A nanobody against a DUF1934 domain-containing protein

The nanobody covers a surface of its target, a DUF1934 domain-containing protein, made of beta strands and adjoining loops. The strands present a hydrophobic patch of leucine, isoleucine and tyrosine, while the loops add glycines, charged residues and a methionine. All structures and binding outcomes here are computed predictions, not laboratory measurements.

Target sequence: MKNVTLKISGGEFGMPEDAEGNVEIITEGKLYKRNGKTYLRYDELPISGLEGCVTTLIMDNERVKMKRSGDDRGTGEIVFEKGKRYFSEYETPMGILPLEVLTNHVNYRLNEDGYGDVDIDYHISLDGLIDGRNMIKISVSE

Starting nanobody: QVQLQESGGGLVQAGGSLRLSCAASGNTDSLDVMGWYRQAPGKEREFVAAIPRFLGPIYADSVKGRFTISRDNAKNTVYLQMNSLKPEDTAVYYCASIVSNYWGQGTQVTVSS

Backbone model:
């Protein structure tokens, strides 16, 4: 595992914004390669709303699997693959909701040292009650 | 039973910012996916943002990049930071626990041109 610096783009936290309203958060992560896949692991910051979660991105051939684990209830997983729908279940205290994710694009451009960019744009729906778009934009550096 | 109370609404000029808060009280163990909806006069209520556990924030296309939802679990409070406000954002904003169908009474946001 190698320590890396992550710049994660977001529009929160009261920071000065660029023209698109983006705010960068700087944190540390772990990077390694195994069996032809690149793994990026980092702790979620409290202000992301994912306090106590650890996120792992597993990158392989234009496909990214995102795993999140917390301290209370196991693991959430989403698979991003361009033009593909991903179906799963989202568990709440009040029941289970169908989860649907449609990947608009997924790109990662990491050099042999693992530095570069990860860029994921997707639509997500929870039983039609929540239907929106999200983005993951991470710059990886030494 | 859960009670949701919004605050932070008001009048602001276009390009300005507001921060909405939603405090939950009562049987907060029954809270689920917290989010914000809004309703302009004569229009249907529309989704704004939600923060489901493990999935991260989800935003309607119309507010993405301008609004940020966040959560303070210790205070049972959800926030909506609204930047670069436009007259089209004028609405009553409602906090919700979406699956369990708990709703606040709403807070007015008015954006003048």
């Amino acid at each position: 595992m190698k320590n890396v610096t992550l710049k994660i783009s977001g529009g929160e936290f009261g920071m000065p914004e660029d023209a698109e309203g983006n705010v960068e958060i700087i944190t540390e992560g772990k990077l390694y390669k195994r069996n032809g896949k690149t793994y990026l692991r980092y702790d979620e910051l409290p202000i992301s709303g994912l306090e106590g979660c650890v996120t792992t991105l597993i990158m392989d051939n234009e496909r990214v699997k995102m795993k999140r684990s917390g301290d209370d209830r196991g693991t959430g997983e989403i698979v991003f693959e361009k033009g593909k729908r991903y179906f799963s279940e989202y568990e709440t205290p009040m029941g289970i909701l169908p989860l649907e994710v449609l990947t608009n694009h997924v790109n990662y451009r990491l050099n042999e040292d693992g530095y570069g960019d990860v860029d994921i744009d997707y639509h997500i729906s929870l039983d039609g009650l929540i239907d929106g778009r999200n983005m993951i934009k991470i710059s990886v550096s030494e | 039973q859960v009670q949701l109370q919004e605050s932070g609404g008001g009048l602001v000029q276009a390009g300005g910012s507001l921060r909405l808060s939603c405090a939950a009280s009562g049987n907060t163990d029954s809270l689920d996916v917290m989010g914000w909806y809004r309703q302009a006069p004569g229009k249907e209520r529309e989704f704004v943002a939600a923060i489901p556990r493990f999935l991260g924030p989800i935003y309607a296309d119309s507010v993405k990049g301008r609004f940020t939802i966040s959560r303070d679990n210790a205070k049972n409070t959800v926030y909506l930071q609204m930047n670069s406000l436009k007259p089209e954002d004028t609405a009553v904003y409602y906090c919700a626990s979406i699956v369990s169908n708990y709703w606040g009474q709403g807070t007015q946001v008015t954006v003048s041109s």

Numbering runs sequentially along each chain, with no antibody scheme. All three binding loops, CDR1 to CDR3, touch the target, as does part of the framework. Each candidate makes one mutation in the baseline, the best nanobody so far.

The first candidate, F54G, removes a CDR2 ring that rests on target C53, S69 and G70. It ranks about the same, so the baseline stays. Glycine only grazes target L50, R68 and G76, and the contacts do not explain why losing the ring costs so little.

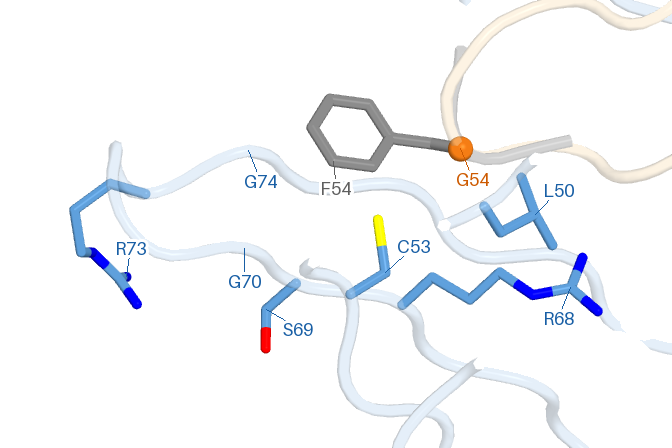
F54G near target C53, S69 and G70, with the old residue in gray, the new in orange and the target's in blue. Dashes in these pictures mark polar contacts in a single prediction; the text counts only contacts that most of the models share.

L55I alters a CDR2 leucine that lies against target Y90, L99, I124 and L126 and makes a backbone hydrogen bond to R68. Predicted binding is essentially unchanged, and leucine is retained. Isoleucine loses the bond but keeps those hydrophobic partners and adds target I78, suggesting that a similar aliphatic side chain can do the same job.

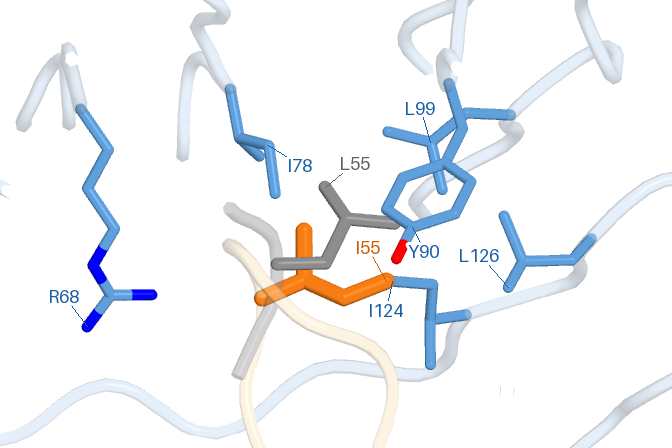
L55I among target I78, Y90, L99, I124 and L126.

In CDR1, V33N replaces a valine that touches target I130. This candidate ranks far lower. No reliable binding pose emerges, perhaps because an amide is costly to bury against a hydrocarbon surface.

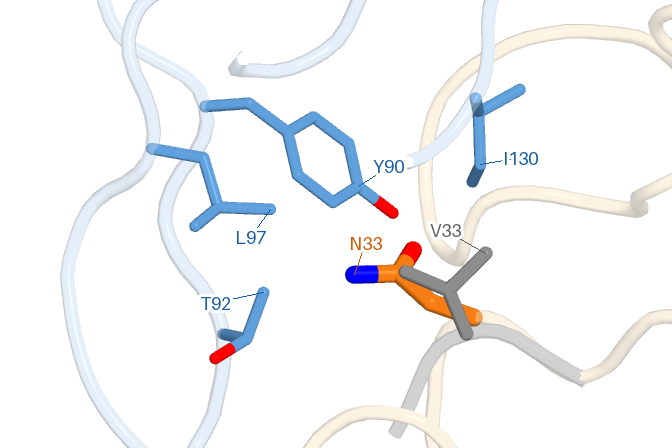
V33N overlaid on the baseline pose, near target Y90 and I130.

Y59F takes the hydroxyl from a CDR2 tyrosine whose backbone hydrogen-bonds to that of target R133. The ranking holds steady, and the baseline is kept. The bond persists, as one might expect of an interaction that uses no side-chain atoms.

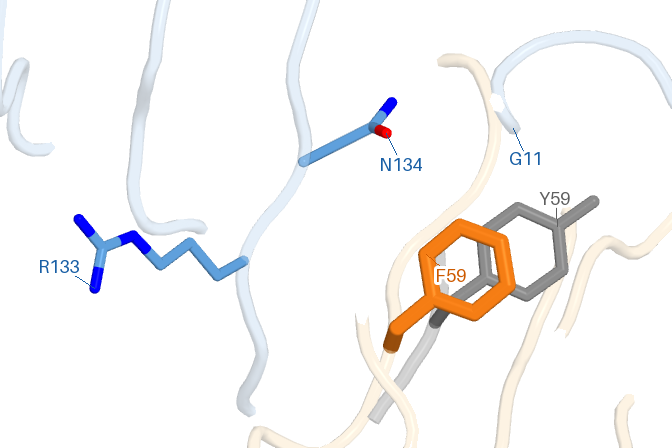
Y59F beside target G11, R133 and N134.

D32E lengthens a CDR1 aspartate in contact with target T92. The nanobody is predicted to bind far more weakly, and its placement becomes uncertain. Since the charge is unchanged, side-chain length or geometry probably matters here.

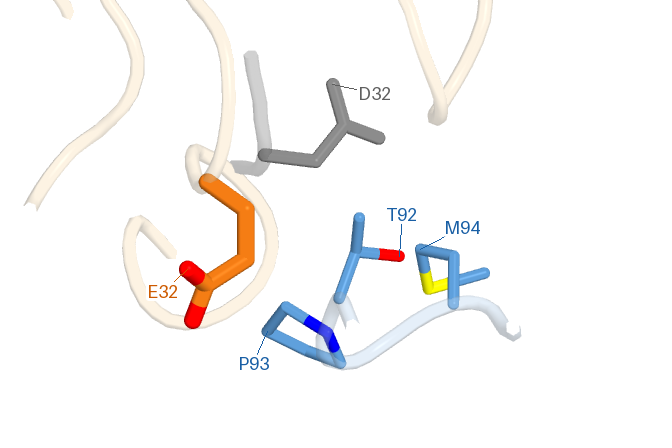
D32E overlaid on the baseline pose, near target T92, P93 and M94.

L55W puts tryptophan where the CDR2 leucine meets target Y90, L99, I124 and L126. It ranks lower. Of these partners the indole keeps only Y90, lying instead against target M66, R68, G76, E77 and I78. It seems too large for the space leucine fills.

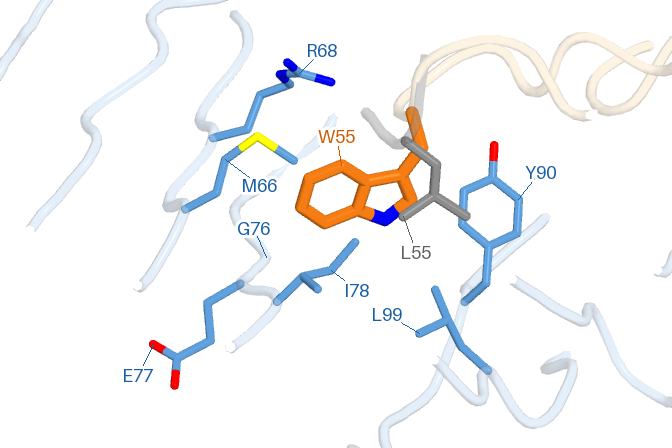
L55W among target M66, R68, I78 and Y90.

In CDR3, I98F changes an isoleucine resting on target L129 and I130. Predicted binding is much weaker, with no dependable pose. Both side chains are hydrophobic, so the ring's size or shape is the likely difficulty.

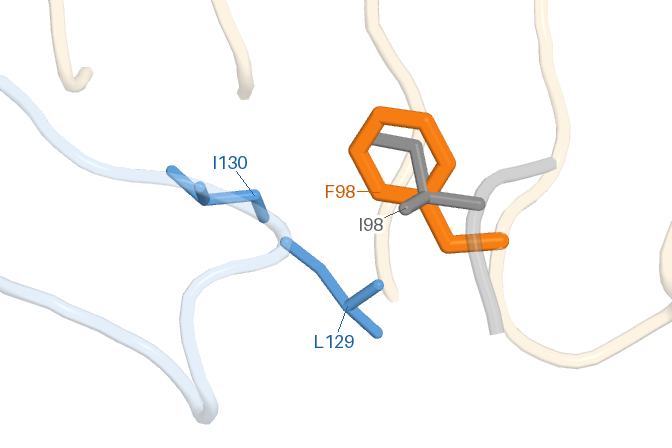
I98F overlaid on the baseline pose, near target L129 and I130.

G56F gives a side chain to a CDR2 glycine that only brushes target L50, R68 and N134. The candidate ranks lower, although the ring gains contacts with target M66, R68 and I136. Those contacts do not explain the loss; the loop may need glycine's backbone freedom.

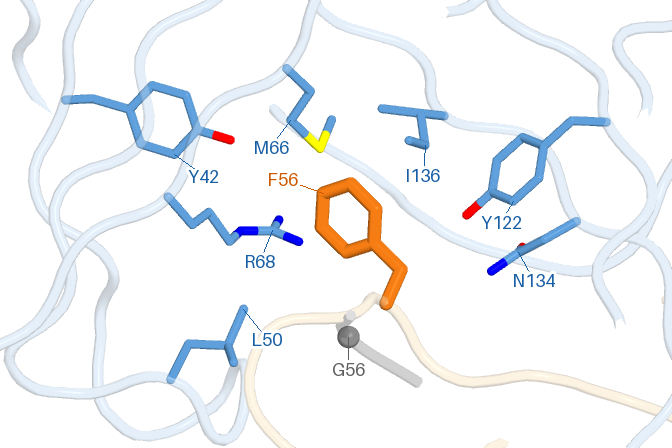
G56F beside target M66, R68 and I136.

L31F changes a CDR1 leucine that has no consistent contact with the target. It ranks far lower, and the complex cannot be modelled with confidence. No lost contact of the leucine accounts for this, but it may help to shape its own loop.

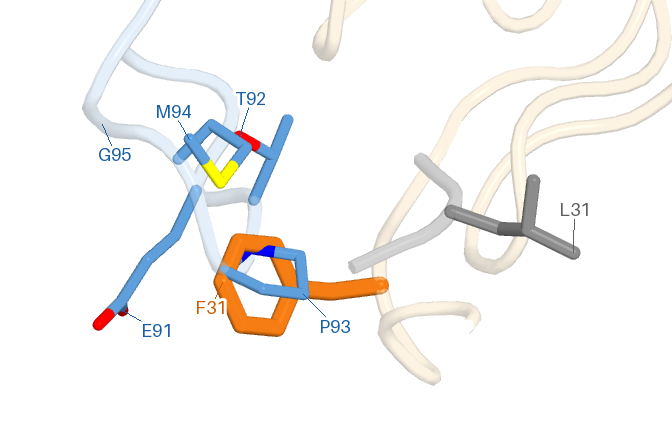
L31F overlaid on the baseline pose, near target T92, P93 and M94.

L55T places threonine at the CDR2 position facing target Y90, L99, I124 and L126. This nanobody is predicted to bind far more weakly and has no well-defined pose. Threonine branches like the tolerated isoleucine, which points to its smaller size and hydroxyl as the cause.

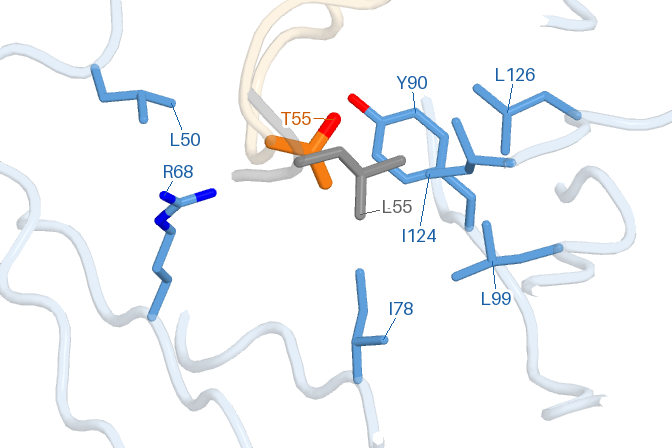
L55T overlaid on the baseline pose, near target Y90, L99, I124 and L126.

D32G strips away the CDR1 side chain next to target T92. The result ranks far lower, with no trustworthy placement. Together with D32E, this suggests that aspartate provides a specific fit or supports the loop's conformation.

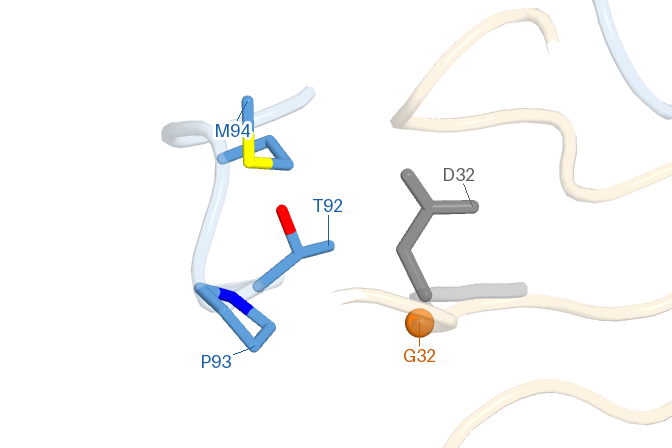
D32G overlaid on the baseline pose, near target T92, P93 and M94.

I58Y exchanges a CDR2 isoleucine that sits on target I124, I130 and G132. The candidate is predicted to bind more weakly. Tyrosine keeps I124 and I130 and trades G132 for N134, but nanobody F47 and I98 lose target I130, and nanobody L55 loses target L126. Despite some gains elsewhere, the larger ring appears to disturb its neighbors' packing.

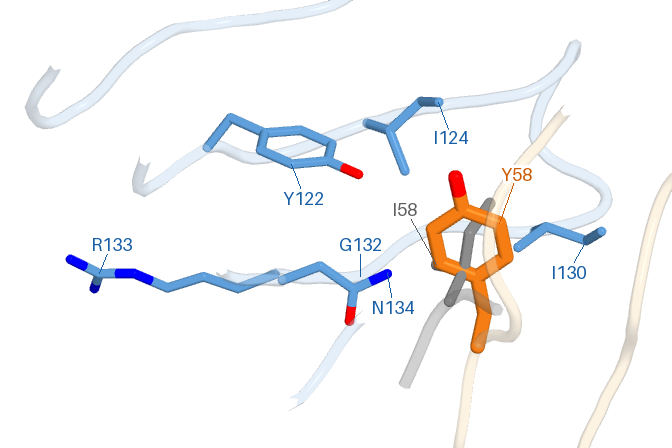
I58Y among target I124, I130, G132 and N134.

I98N substitutes asparagine for the CDR3 isoleucine against target L129 and I130. It ranks far lower and leaves the pose unresolved. With both an amide and an aromatic ring disfavored, this site seems to need aliphatic character as well as a suitable size.

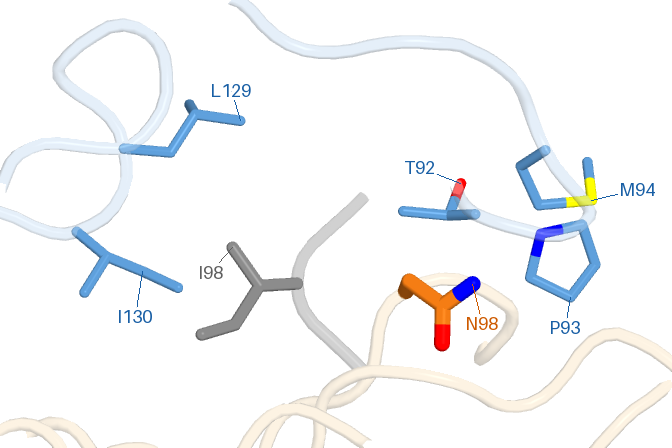
I98N overlaid on the baseline pose, near target M94, L129 and I130.

V33G removes the CDR1 side chain that meets target I130. Much weaker binding is predicted, without a convincing pose. As with V33N, the loss of a compact nonpolar contact is a plausible cause.

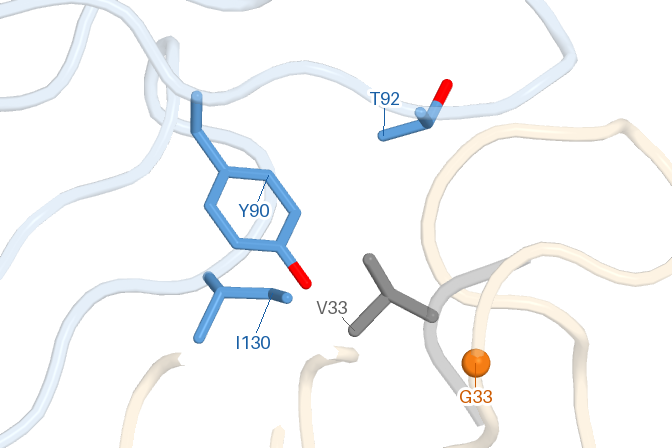
V33G overlaid on the baseline pose, near target Y90, T92 and I130.

P57I replaces a CDR2 proline whose backbone hydrogen-bonds to target N134. This candidate ranks higher and becomes the baseline. The bond remains, and the new contacts arise elsewhere: nanobody D32 with target M94, nanobody V33 with target Y90, and nanobody F54 with target R68. Releasing proline's backbone constraint may let the loops settle more closely.

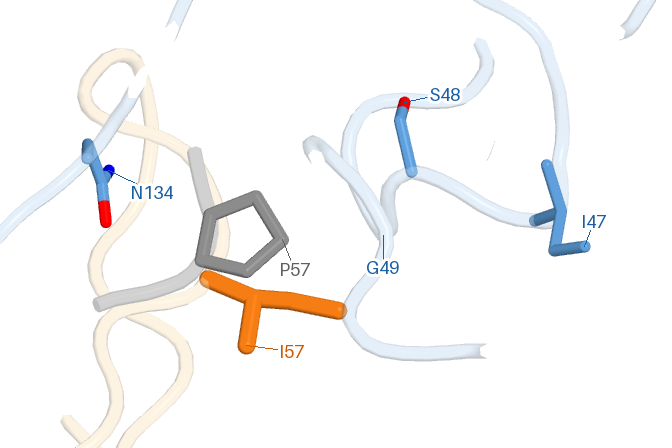
P57I beside target I47, S48, G49 and N134.

On that background, P52V replaces the CDR2 proline touching target Y90 and L126. The nanobody is predicted to bind more tightly, and this mutation is also carried forward. Valine keeps both partners, while nanobody S30 reaches target M94, nanobody I57 reaches target G49, and nanobody D32 moves from target M94 to T92. The benefit probably comes from adjusting the loops while preserving hydrophobic contact.

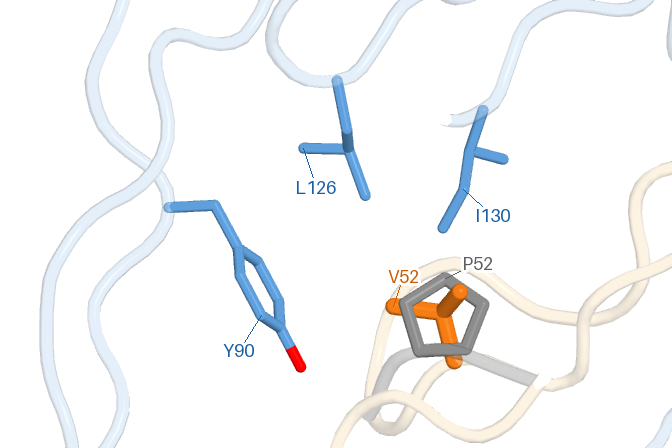
P52V beside target Y90, L126 and I130.

D29Y changes a CDR1 aspartate that just skims target M94. It ranks far lower. The nanobody shifts, leaving tyrosine in glancing contact with target D72. Nanobody R53 and L55 find new partners, but S30, V52 and F54 lose target M94, L126 and C53, respectively. A peripheral residue can apparently influence how the whole interface is seated.

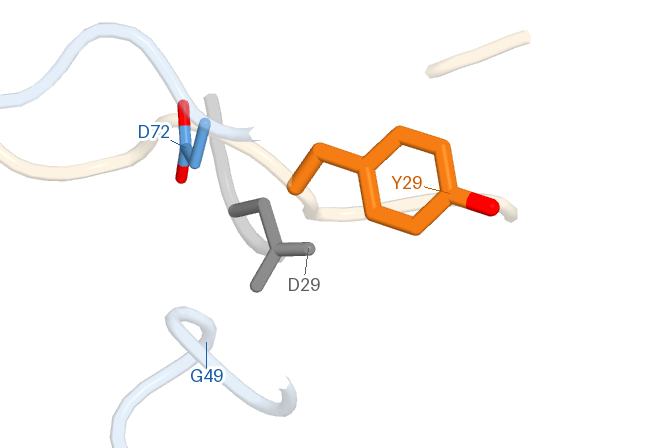
D29Y near target G49 and D72, with the baseline nanobody overlaid on the new pose.

L55S puts serine in place of the CDR2 leucine lying on target Y90, L99, I124 and L126. Predicted binding is far weaker, and no pose can be assigned reliably. Like threonine, serine is probably too small and polar to cover this patch.

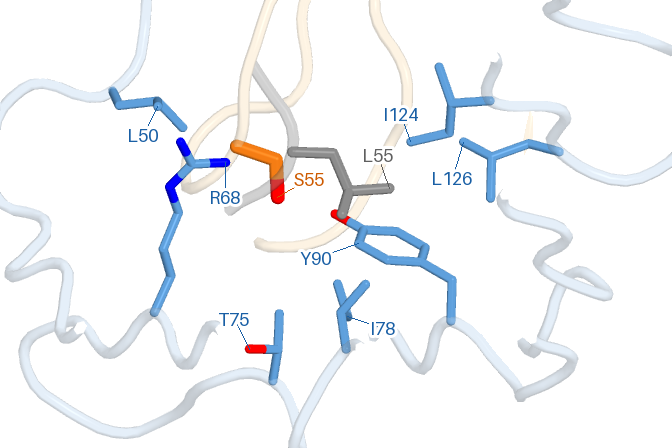
L55S overlaid on the baseline pose, near target I78, Y90, I124 and L126.

The best design overall carries P52V and P57I. It ranks far higher than the starting nanobody, and its interface is predicted with confidence.

Final nanobody: QVQLQESGGGLVQAGGSLRLSCAASGNTDSLDVMGWYRQAPGKEREFVAAIVRFLGIIYADSVKGRFTISRDNAKNTVYLQMNSLKPEDTAVYYCASIVSNYWGQGTQVTVSS

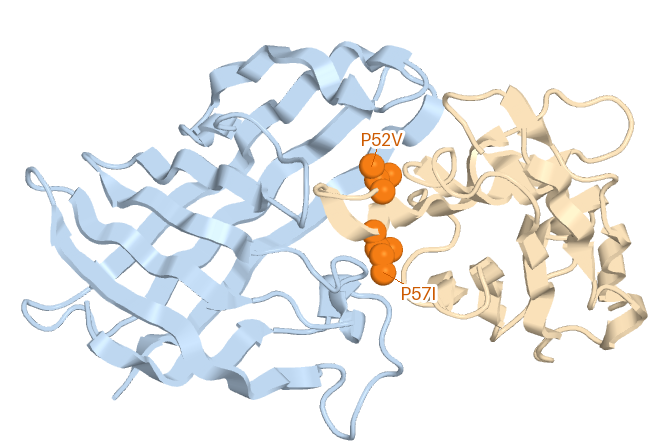
The final complex, with the target in pale blue, the nanobody in pale orange and the side chains introduced by P52V and P57I as orange spheres.

The predictions favor a binder that covers target Y90, L99, I124, L126, L129 and I130 with moderately sized aliphatic side chains. On the nanobody, that means leucine or isoleucine at 55, isoleucine at 58 and 98, and valine at 33. In CDR2, valine at 52 and isoleucine at 57 are preferred to proline. Framework F47 and A50 also cover target I130, and CDR3 V99 meets target M94, though these positions were not varied.

Polar contacts complete the modelled interface. Nanobody Y37 hydrogen-bonds to the backbone of target L129, and the backbone of nanobody I57 bonds to target N134. Nanobody D32, R53 and K64 form salt bridges with target R73, D72 and E12, respectively.

The predictions also favor keeping nanobody D29, L31, D32 and G56, even where direct contact is sparse, whereas position 54 tolerates glycine and 59 tolerates phenylalanine in the starting design. They argue against polar side chains at 33, 55 and 98, glycine at 32 and 33, glutamate at 32, and aromatic bulk at 29, 31, 55, 56, 58 and 98.